Fitting a nanobody to a charged strand edge

A surface that mixes charged side chains, aromatic rings and exposed backbone asks a binder to satisfy several chemistries at once, since a polar group buried without a partner can cancel the benefit of good packing. The site studied here, on a DUF6314 domain-containing protein from Alphaproteobacteria, posed this problem.

The target sequence was: MRLAEFEGRWRIDREIDDHLTGQKGRFEGAALFAPVADGLLYSENGVLSLGGQEMRAERRYLWRESGQGAQLLFADGRPFHFVDLTIPQPEASHDCPPDWYEVAYDFTAWPNWHATWHVTGPRKDYTMVSAFSRAGPLPK

The starting nanobody was: QLQLVESGGGLVQAGGSMRLSCAASRNVRFDTMGWHRQAPGKQRELVAKIDNEEILYADSVKGRFTISRDNTKNTVYLQMNSLKVEDTAVYYCAALPPTRTEPYWGQGTQVTVSS

The two are predicted to dock like this:
Amino acid sequence: MRLAEFEGRWRIDREIDDHLTGQKGRFEGAALFAPVADGLLYSENGVLSLGGQEMRAERRYLWRESGQGAQLLFADGRPFHFVDLTIPQPEASHDCPPDWYEVAYDFTAWPNWHATWHVTGPRKDYTMVSAFSRAGPLPK
Amino acid sequence: QLQLVESGGGLVQAGGSMRLSCAASRNVRFDTMGWHRQAPGKQRELVAKIDNEEILYADSVKGRFTISRDNTKNTVYLQMNSLKVEDTAVYYCAALPPTRTEPYWGQGTQVTVSS
């Protein structure tokens, strides 16, 4: 796959299993991969339902073109992880002490894809599955 | 130890705007920072929360309030627009380091919205 194939609008359906609290959550929203100088700016927003409460949630990452994949960066510019887009089911990890992030992507049913996160730390132990589908025509 | 000092509260008319600041006594780049509020006779509730990955807002303030931070000044802000009488409360800054289970709290700043 190539990074450019991600460009445009996506629907997100995310399930969250918080192993510390035993609570389950759901996020429903939209994402946009918008062109920038050396990649795509990923932004998402939607409604997080967790513990009987609903909240507006937002996230942003930079997906920077890098060789045969993308280097993800946090909103503040720190490196996150690399996604090898030549692999149908790439995996990555990131050490953000005291937390540890593991992710597995699955592009085998493109344009539908999902990412599975497992995050562990002193205050964190959760699994998060984000399912992406096309929301409409690519913006011009 | 971490100390948090809120400022910017006061009296404002409904429909108006106000910006709260929270100055931290050390670098809080890796802390989860947040604003909570407590109205008379009610429990303290989350208003907004920010870390390096995610921003969360209570449904009651969506589209009206914006949380941000300036790590060069160790300061977190809450921009409050289109204020309603229901926003009247004491606003507290909170910081939760990644290694702790209990947040540090500021002493609070009063926000009063008059009709």

Residues were numbered sequentially along each chain, not by an antibody scheme. All structures were computed, and all outcomes were predicted from their interfaces rather than measured.

Initially, the nanobody's CDR2 paired with the target strand bearing Arg56 and Glu58, CDR1 reached target Asp76 and Arg78, and CDR3 met target Pro98 and Arg123. Each mutant was built from and compared with the best sequence so far, the working design, which changed only when surpassed.

The first mutant, I55T, altered a CDR2 isoleucine whose backbone hydrogen-bonded to that of target Glu58. Predicted binding was greatly reduced, and no reliable complex emerged. Threonine can make the same backbone bond, so that contact did not explain the loss.

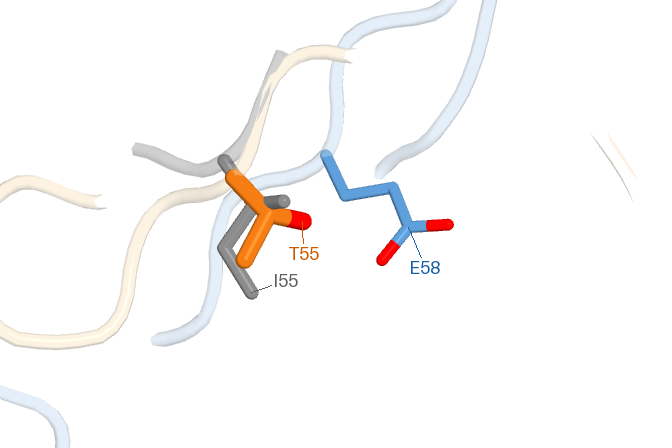
I55T is overlaid on the earlier design's pose near target Glu58, with the old side chain gray, the new one orange and the target's residues blue. Here and below, any dashes link polar atoms that lie close in one sampled model; a bond that most other predictions lack is treated as absent in the text.

In CDR3, P98D replaced a proline that rested on the target's own Pro98 and hydrogen-bonded through its backbone to target Arg123. The mutant scored below the working design. Its placement was uncertain, but a carboxylate may have been a poor neighbour for the target's nonpolar proline ring.

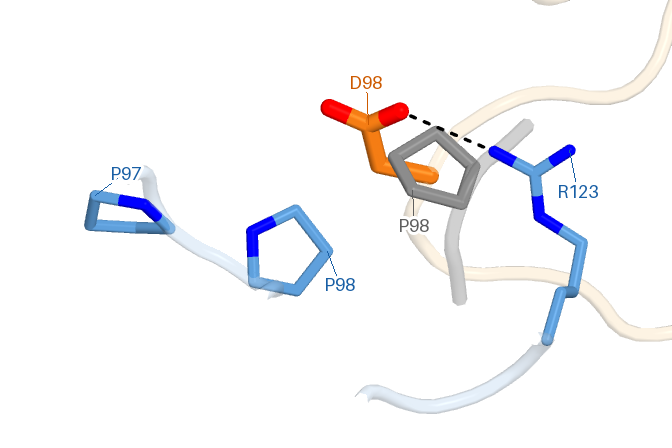
P98D is shown with target Pro97, Pro98 and Arg123.

N52S and E53V came together in CDR2. Binder Asn52 had grazed target Phe74, Ala75, Asp76 and Arg78, while Glu53 lay against target Phe74 and Tyr101, hydrogen-bonding to the latter. This mutant was predicted to bind far more weakly. Without a dependable model, the loss could not be assigned to either replacement.

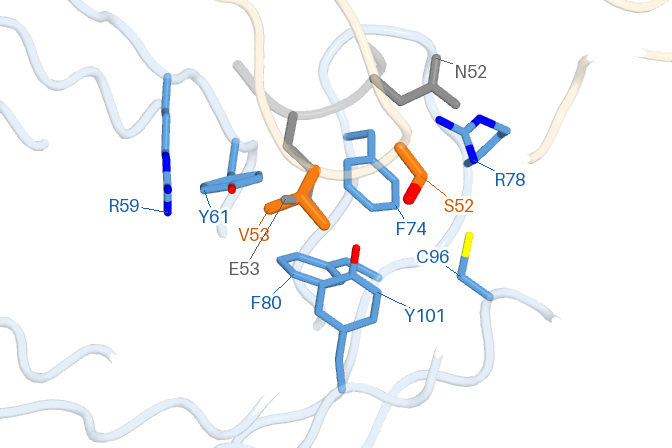
E53V and N52S appear among target residues including Phe74, Arg78 and Tyr101.

T32P changed a CDR1 threonine that only brushed target Arg123, and P98V changed the proline facing target Pro98. Predicted binding was reduced. Binder Val98 kept the old contacts and reached target Pro122, and binder Asp51 gained a salt bridge to target Lys124, so the contacts offered no clear explanation.

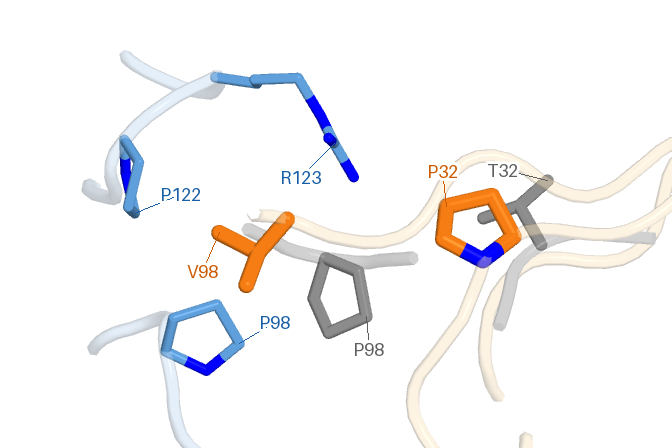
P98V and T32P are drawn with target Pro98, Pro122 and Arg123.

E54K reversed the charge of a CDR2 glutamate salt-bridged to target Arg59, while T101Q altered a CDR3 residue at the fringe of target Arg123. The pair scored far below the working design and could not be placed reliably. Repulsion between lysine and arginine was a plausible cause, although E54K was not tested alone.

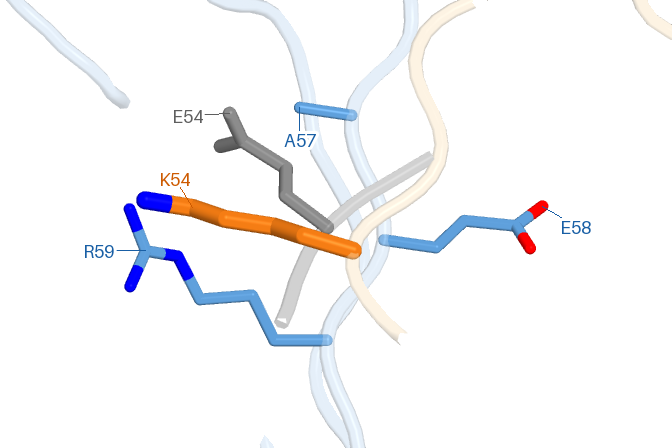
E54K is overlaid on the earlier pose beside target Ala57, Glu58 and Arg59.

P98F put an aromatic ring in place of the proline that contacted target Pro98 and Arg123. The mutant was predicted to bind more weakly. Like valine, phenylalanine preserved those contacts and added target Pro122, suggesting that extra bulk here was unhelpful even when it found more surface.

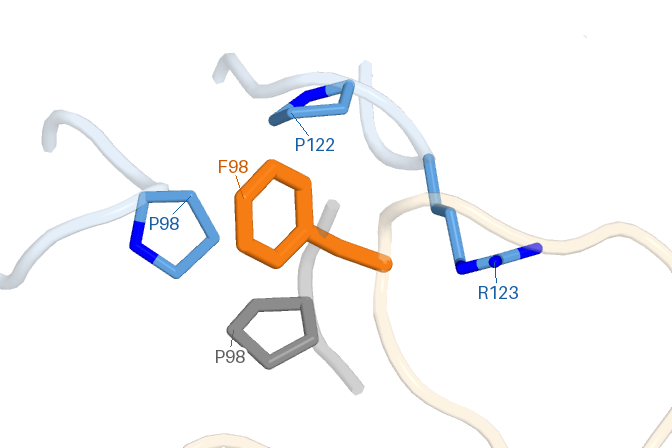
P98F is shown with target Pro98, Pro122 and Arg123.

P98A replaced the same proline, accompanied by T101K at the threonine skirting target Arg123. Predicted binding improved, and this became the working design. Binder Ala98 retained proline's contacts, Lys101 remained peripheral, and Glu54 gained packing against target Ala57. A small residue may have let the loop settle better, but the two replacements could not be separated.

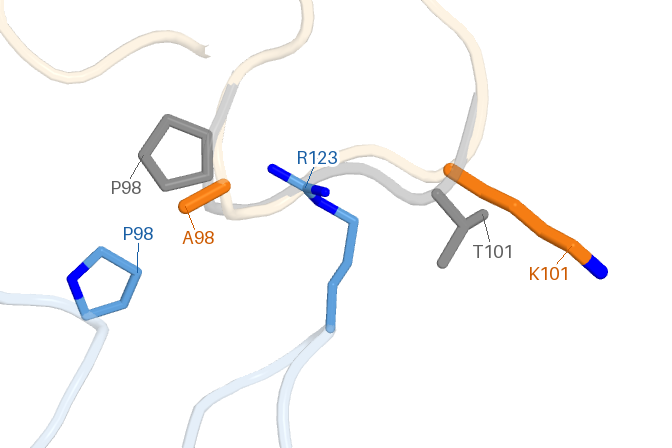
P98A and T101K appear beside target Pro98 and Arg123.

Y57E replaced a CDR2 tyrosine that lay against target Arg56 and paired with its backbone. Predicted binding fell sharply, leaving no trustworthy pose. Although glutamate might attract arginine, it probably could not substitute for the broad packing surface of the ring.

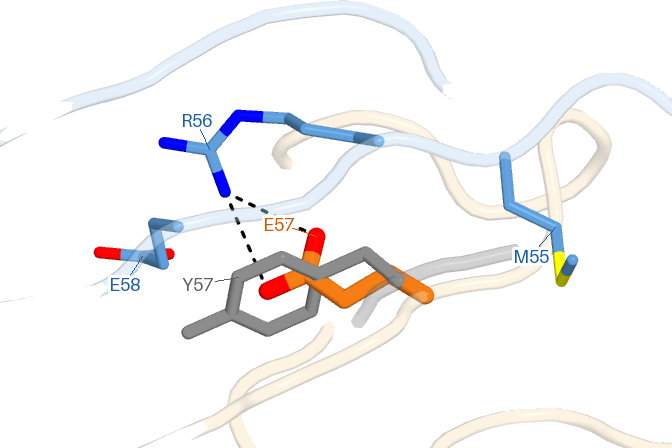
Y57E is drawn with target Met55, Arg56 and Glu58.

I55K and A98M changed the residues paired with target Glu58 and resting on target Pro98, respectively. The mutant scored far below the working design, with no well-defined complex. Either replacement could have contributed, since a polar residue at binder position 55 and a larger one at 98 had each fared poorly.

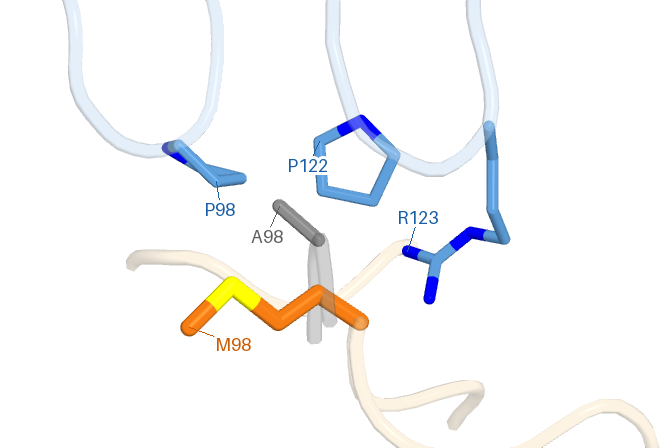
A98M is shown near target Pro98, Pro122 and Arg123.

F30Y altered a CDR1 phenylalanine lying on target Arg78, and Y57I altered the tyrosine on target Arg56. Weaker binding was predicted. Binder Tyr30 touched target Cys96 instead, while Ile57 kept the backbone bond but lost the packing. Reduced contact with either arginine may have been responsible.

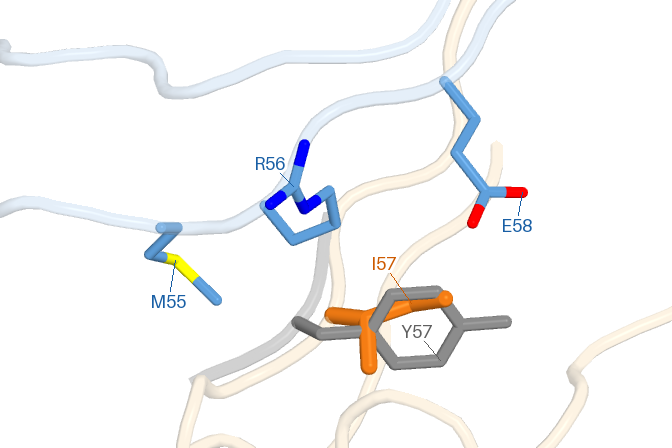
Y57I appears with target Met55, Arg56 and Glu58.

R29N replaced a CDR1 arginine that salt-bridged target Asp76 and lay against target Arg78, while Y57W enlarged the ring on target Arg56. Predicted binding was greatly reduced, and the pose became uncertain. Tryptophan may have fitted poorly beside the strand, though its effect was not isolated.

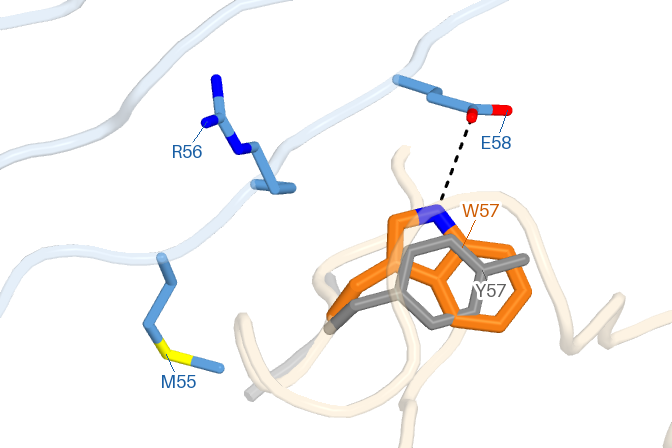
Y57W is shown beside target Met55, Arg56 and Glu58.

N52D changed an asparagine that, in the working design, hydrogen-bonded to target Arg78. The mutant was predicted to bind more tightly and was carried forward. Binder Asp52 formed a salt bridge with that arginine and packed against target Phe74. These gains apparently outweighed the nearby negative charge of target Asp76 and the lost contact between binder Glu54 and target Ala57.

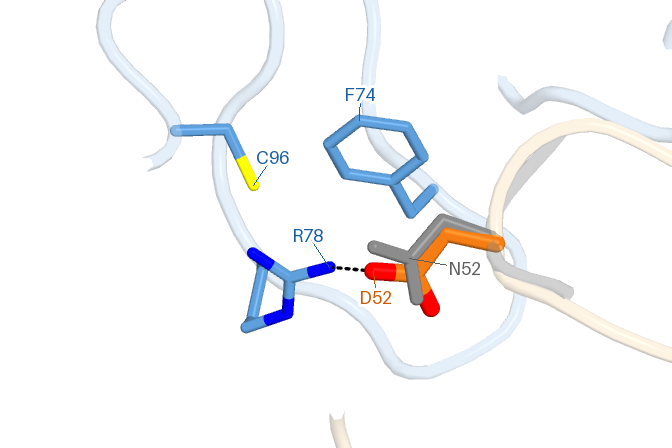
N52D is drawn with target Phe74, Arg78 and Cys96.

D52Y then replaced this partner of target Arg78, together with I55N opposite target Glu58. Much weaker binding was predicted. Binder Asn55 maintained the backbone pairing, but Tyr52 met target Cys96 in place of the salt bridge. Binder Glu53 also lost its bonds to target Tyr101 and Lys124, the lysine pairing with binder Asp51 instead. Disruption of this polar network was a likely cause.

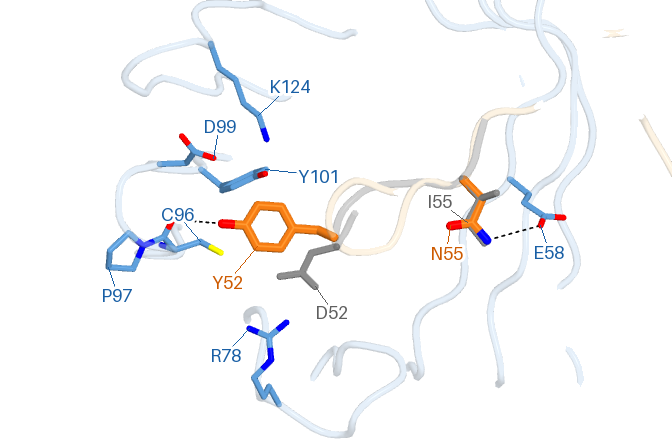
D52Y and I55N appear among target residues including Glu58, Arg78, Cys96, Tyr101 and Lys124.

L56N and Y57R replaced a CDR2 leucine nestled against target Leu48, Met55 and Ala57, and the tyrosine on target Arg56. The mutant scored far below the working design and had no credible placement. It may have suffered both from lost hydrophobic packing and from setting two arginines together.

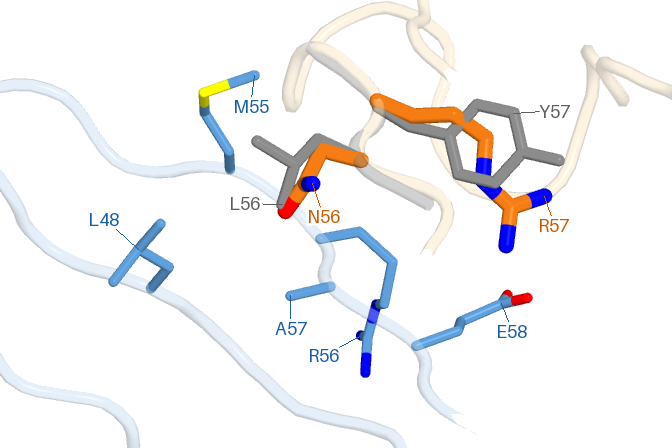
L56N and Y57R are overlaid on the earlier pose near target Leu48, Met55, Arg56 and Ala57.

F30L changed the phenylalanine on target Arg78, while E53V replaced a glutamate then bonded to target Tyr101, Tyr126 and Lys124. The pair scored above the working design and succeeded it. Binder Val53 packed against target Tyr101 and made a backbone hydrogen bond to target Tyr61. Binder Leu30 made little contact, and Arg29 lost its salt bridge to target Asp76. A nonpolar residue seemed to suit the aromatic surroundings of position 53, so the earlier loss with E53V probably depended on N52S or other differences in background.

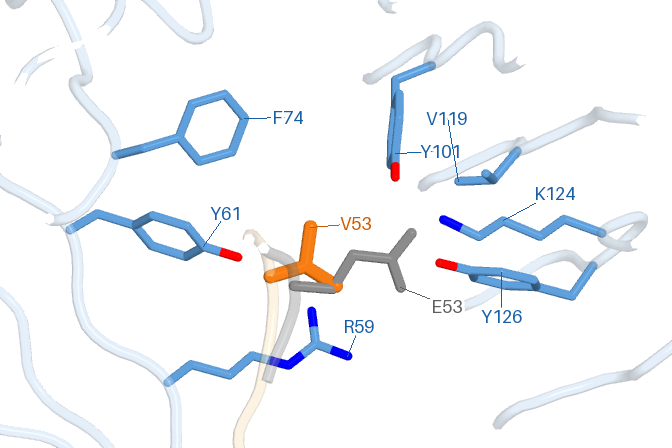
E53V is shown with target residues including Tyr61, Tyr101, Lys124 and Tyr126.

R29V replaced the arginine still lying against target Arg78, and V53I lengthened the side chain on target Tyr101. Predicted binding improved, and both were retained. Binder Ile53 kept valine's contacts and also reached target Phe74 and Phe80, whereas Val29 scarcely met the target. Fuller packing among the rings, relief of charge repulsion, or both could account for the gain.

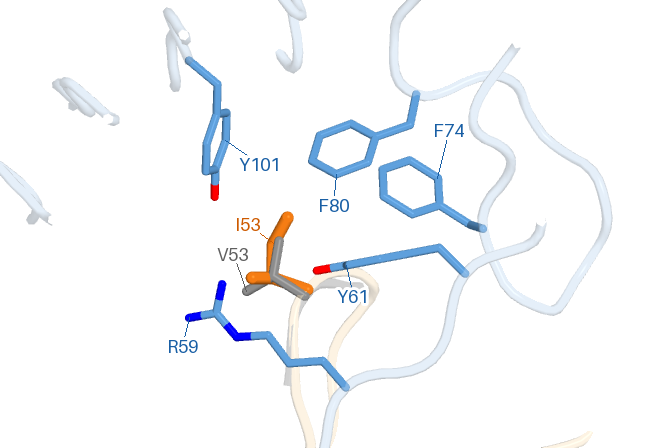
V53I is drawn with target Arg59, Tyr61, Phe74, Phe80 and Tyr101.

D52N and Y57K changed the aspartate paired with target Arg78 and the tyrosine on target Arg56. This mutant was predicted to bind more weakly. Binder Asn52 offered Arg78 only a hydrogen bond, and binder Thr99 lost contact with target Pro98. Binder Lys57 kept tyrosine's contacts and added a salt bridge to target Glu58, which apparently did not compensate.

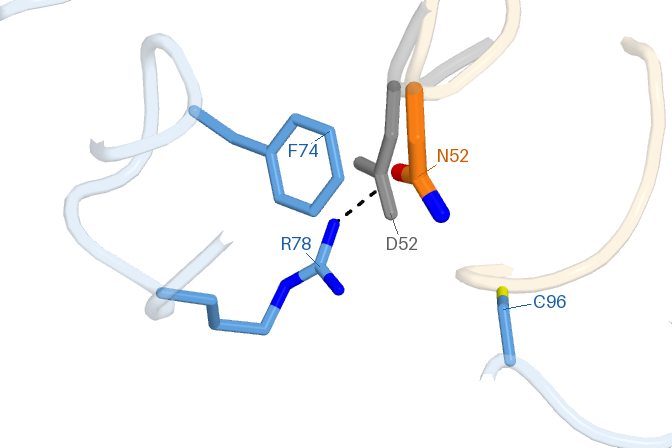
D52N appears beside target Phe74, Arg78 and Cys96.

The best design overall therefore carried R29V, F30L, N52D, E53I, P98A and T101K. It scored far above the starting nanobody, and its interface was predicted with confidence.

Its sequence was: QLQLVESGGGLVQAGGSMRLSCAASRNVVLDTMGWHRQAPGKQRELVAKIDDIEILYADSVKGRFTISRDNTKNTVYLQMNSLKVEDTAVYYCAALPATRKEPYWGQGTQVTVSS

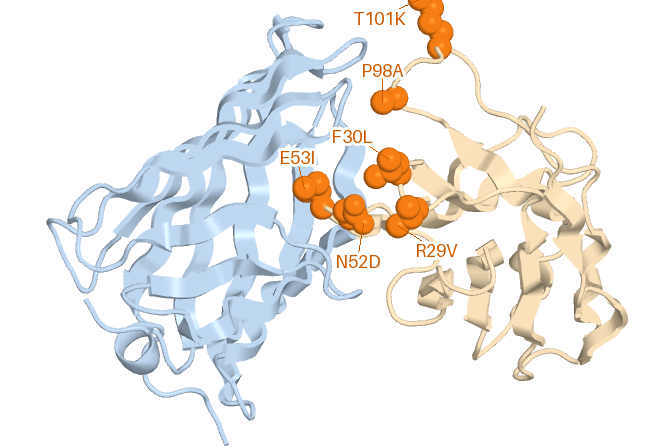
The final complex is shown with the target pale blue, the binder pale orange and side chains differing from the start as orange spheres.

Taken together, the predictions favored an interface carried by binder positions 52 to 57. Acidic side chains at 52 and 54 paired with target Arg78 and Arg59, and between them a branched nonpolar residue, Ile53, fitted against target Phe74, Phe80 and Tyr101. Binder Ile55 and Tyr57 supplied the backbone pairing, with the tyrosine also covering target Arg56, while binder Leu56 gave target Met55 and Ala57 a hydrophobic partner. In CDR3, the models favored backbone bonds to target Arg123 and a small residue at 98. In CDR1, modest nonpolar residues making little contact sufficed.

The predictions disfavored bulk or negative charge at binder position 98, and mutants that removed the acid at 52 or reversed it at 54. Every mutant altering positions 55 to 57 also scored lower, although most carried a second replacement, so the predictions favored leaving that isoleucine, leucine and tyrosine intact.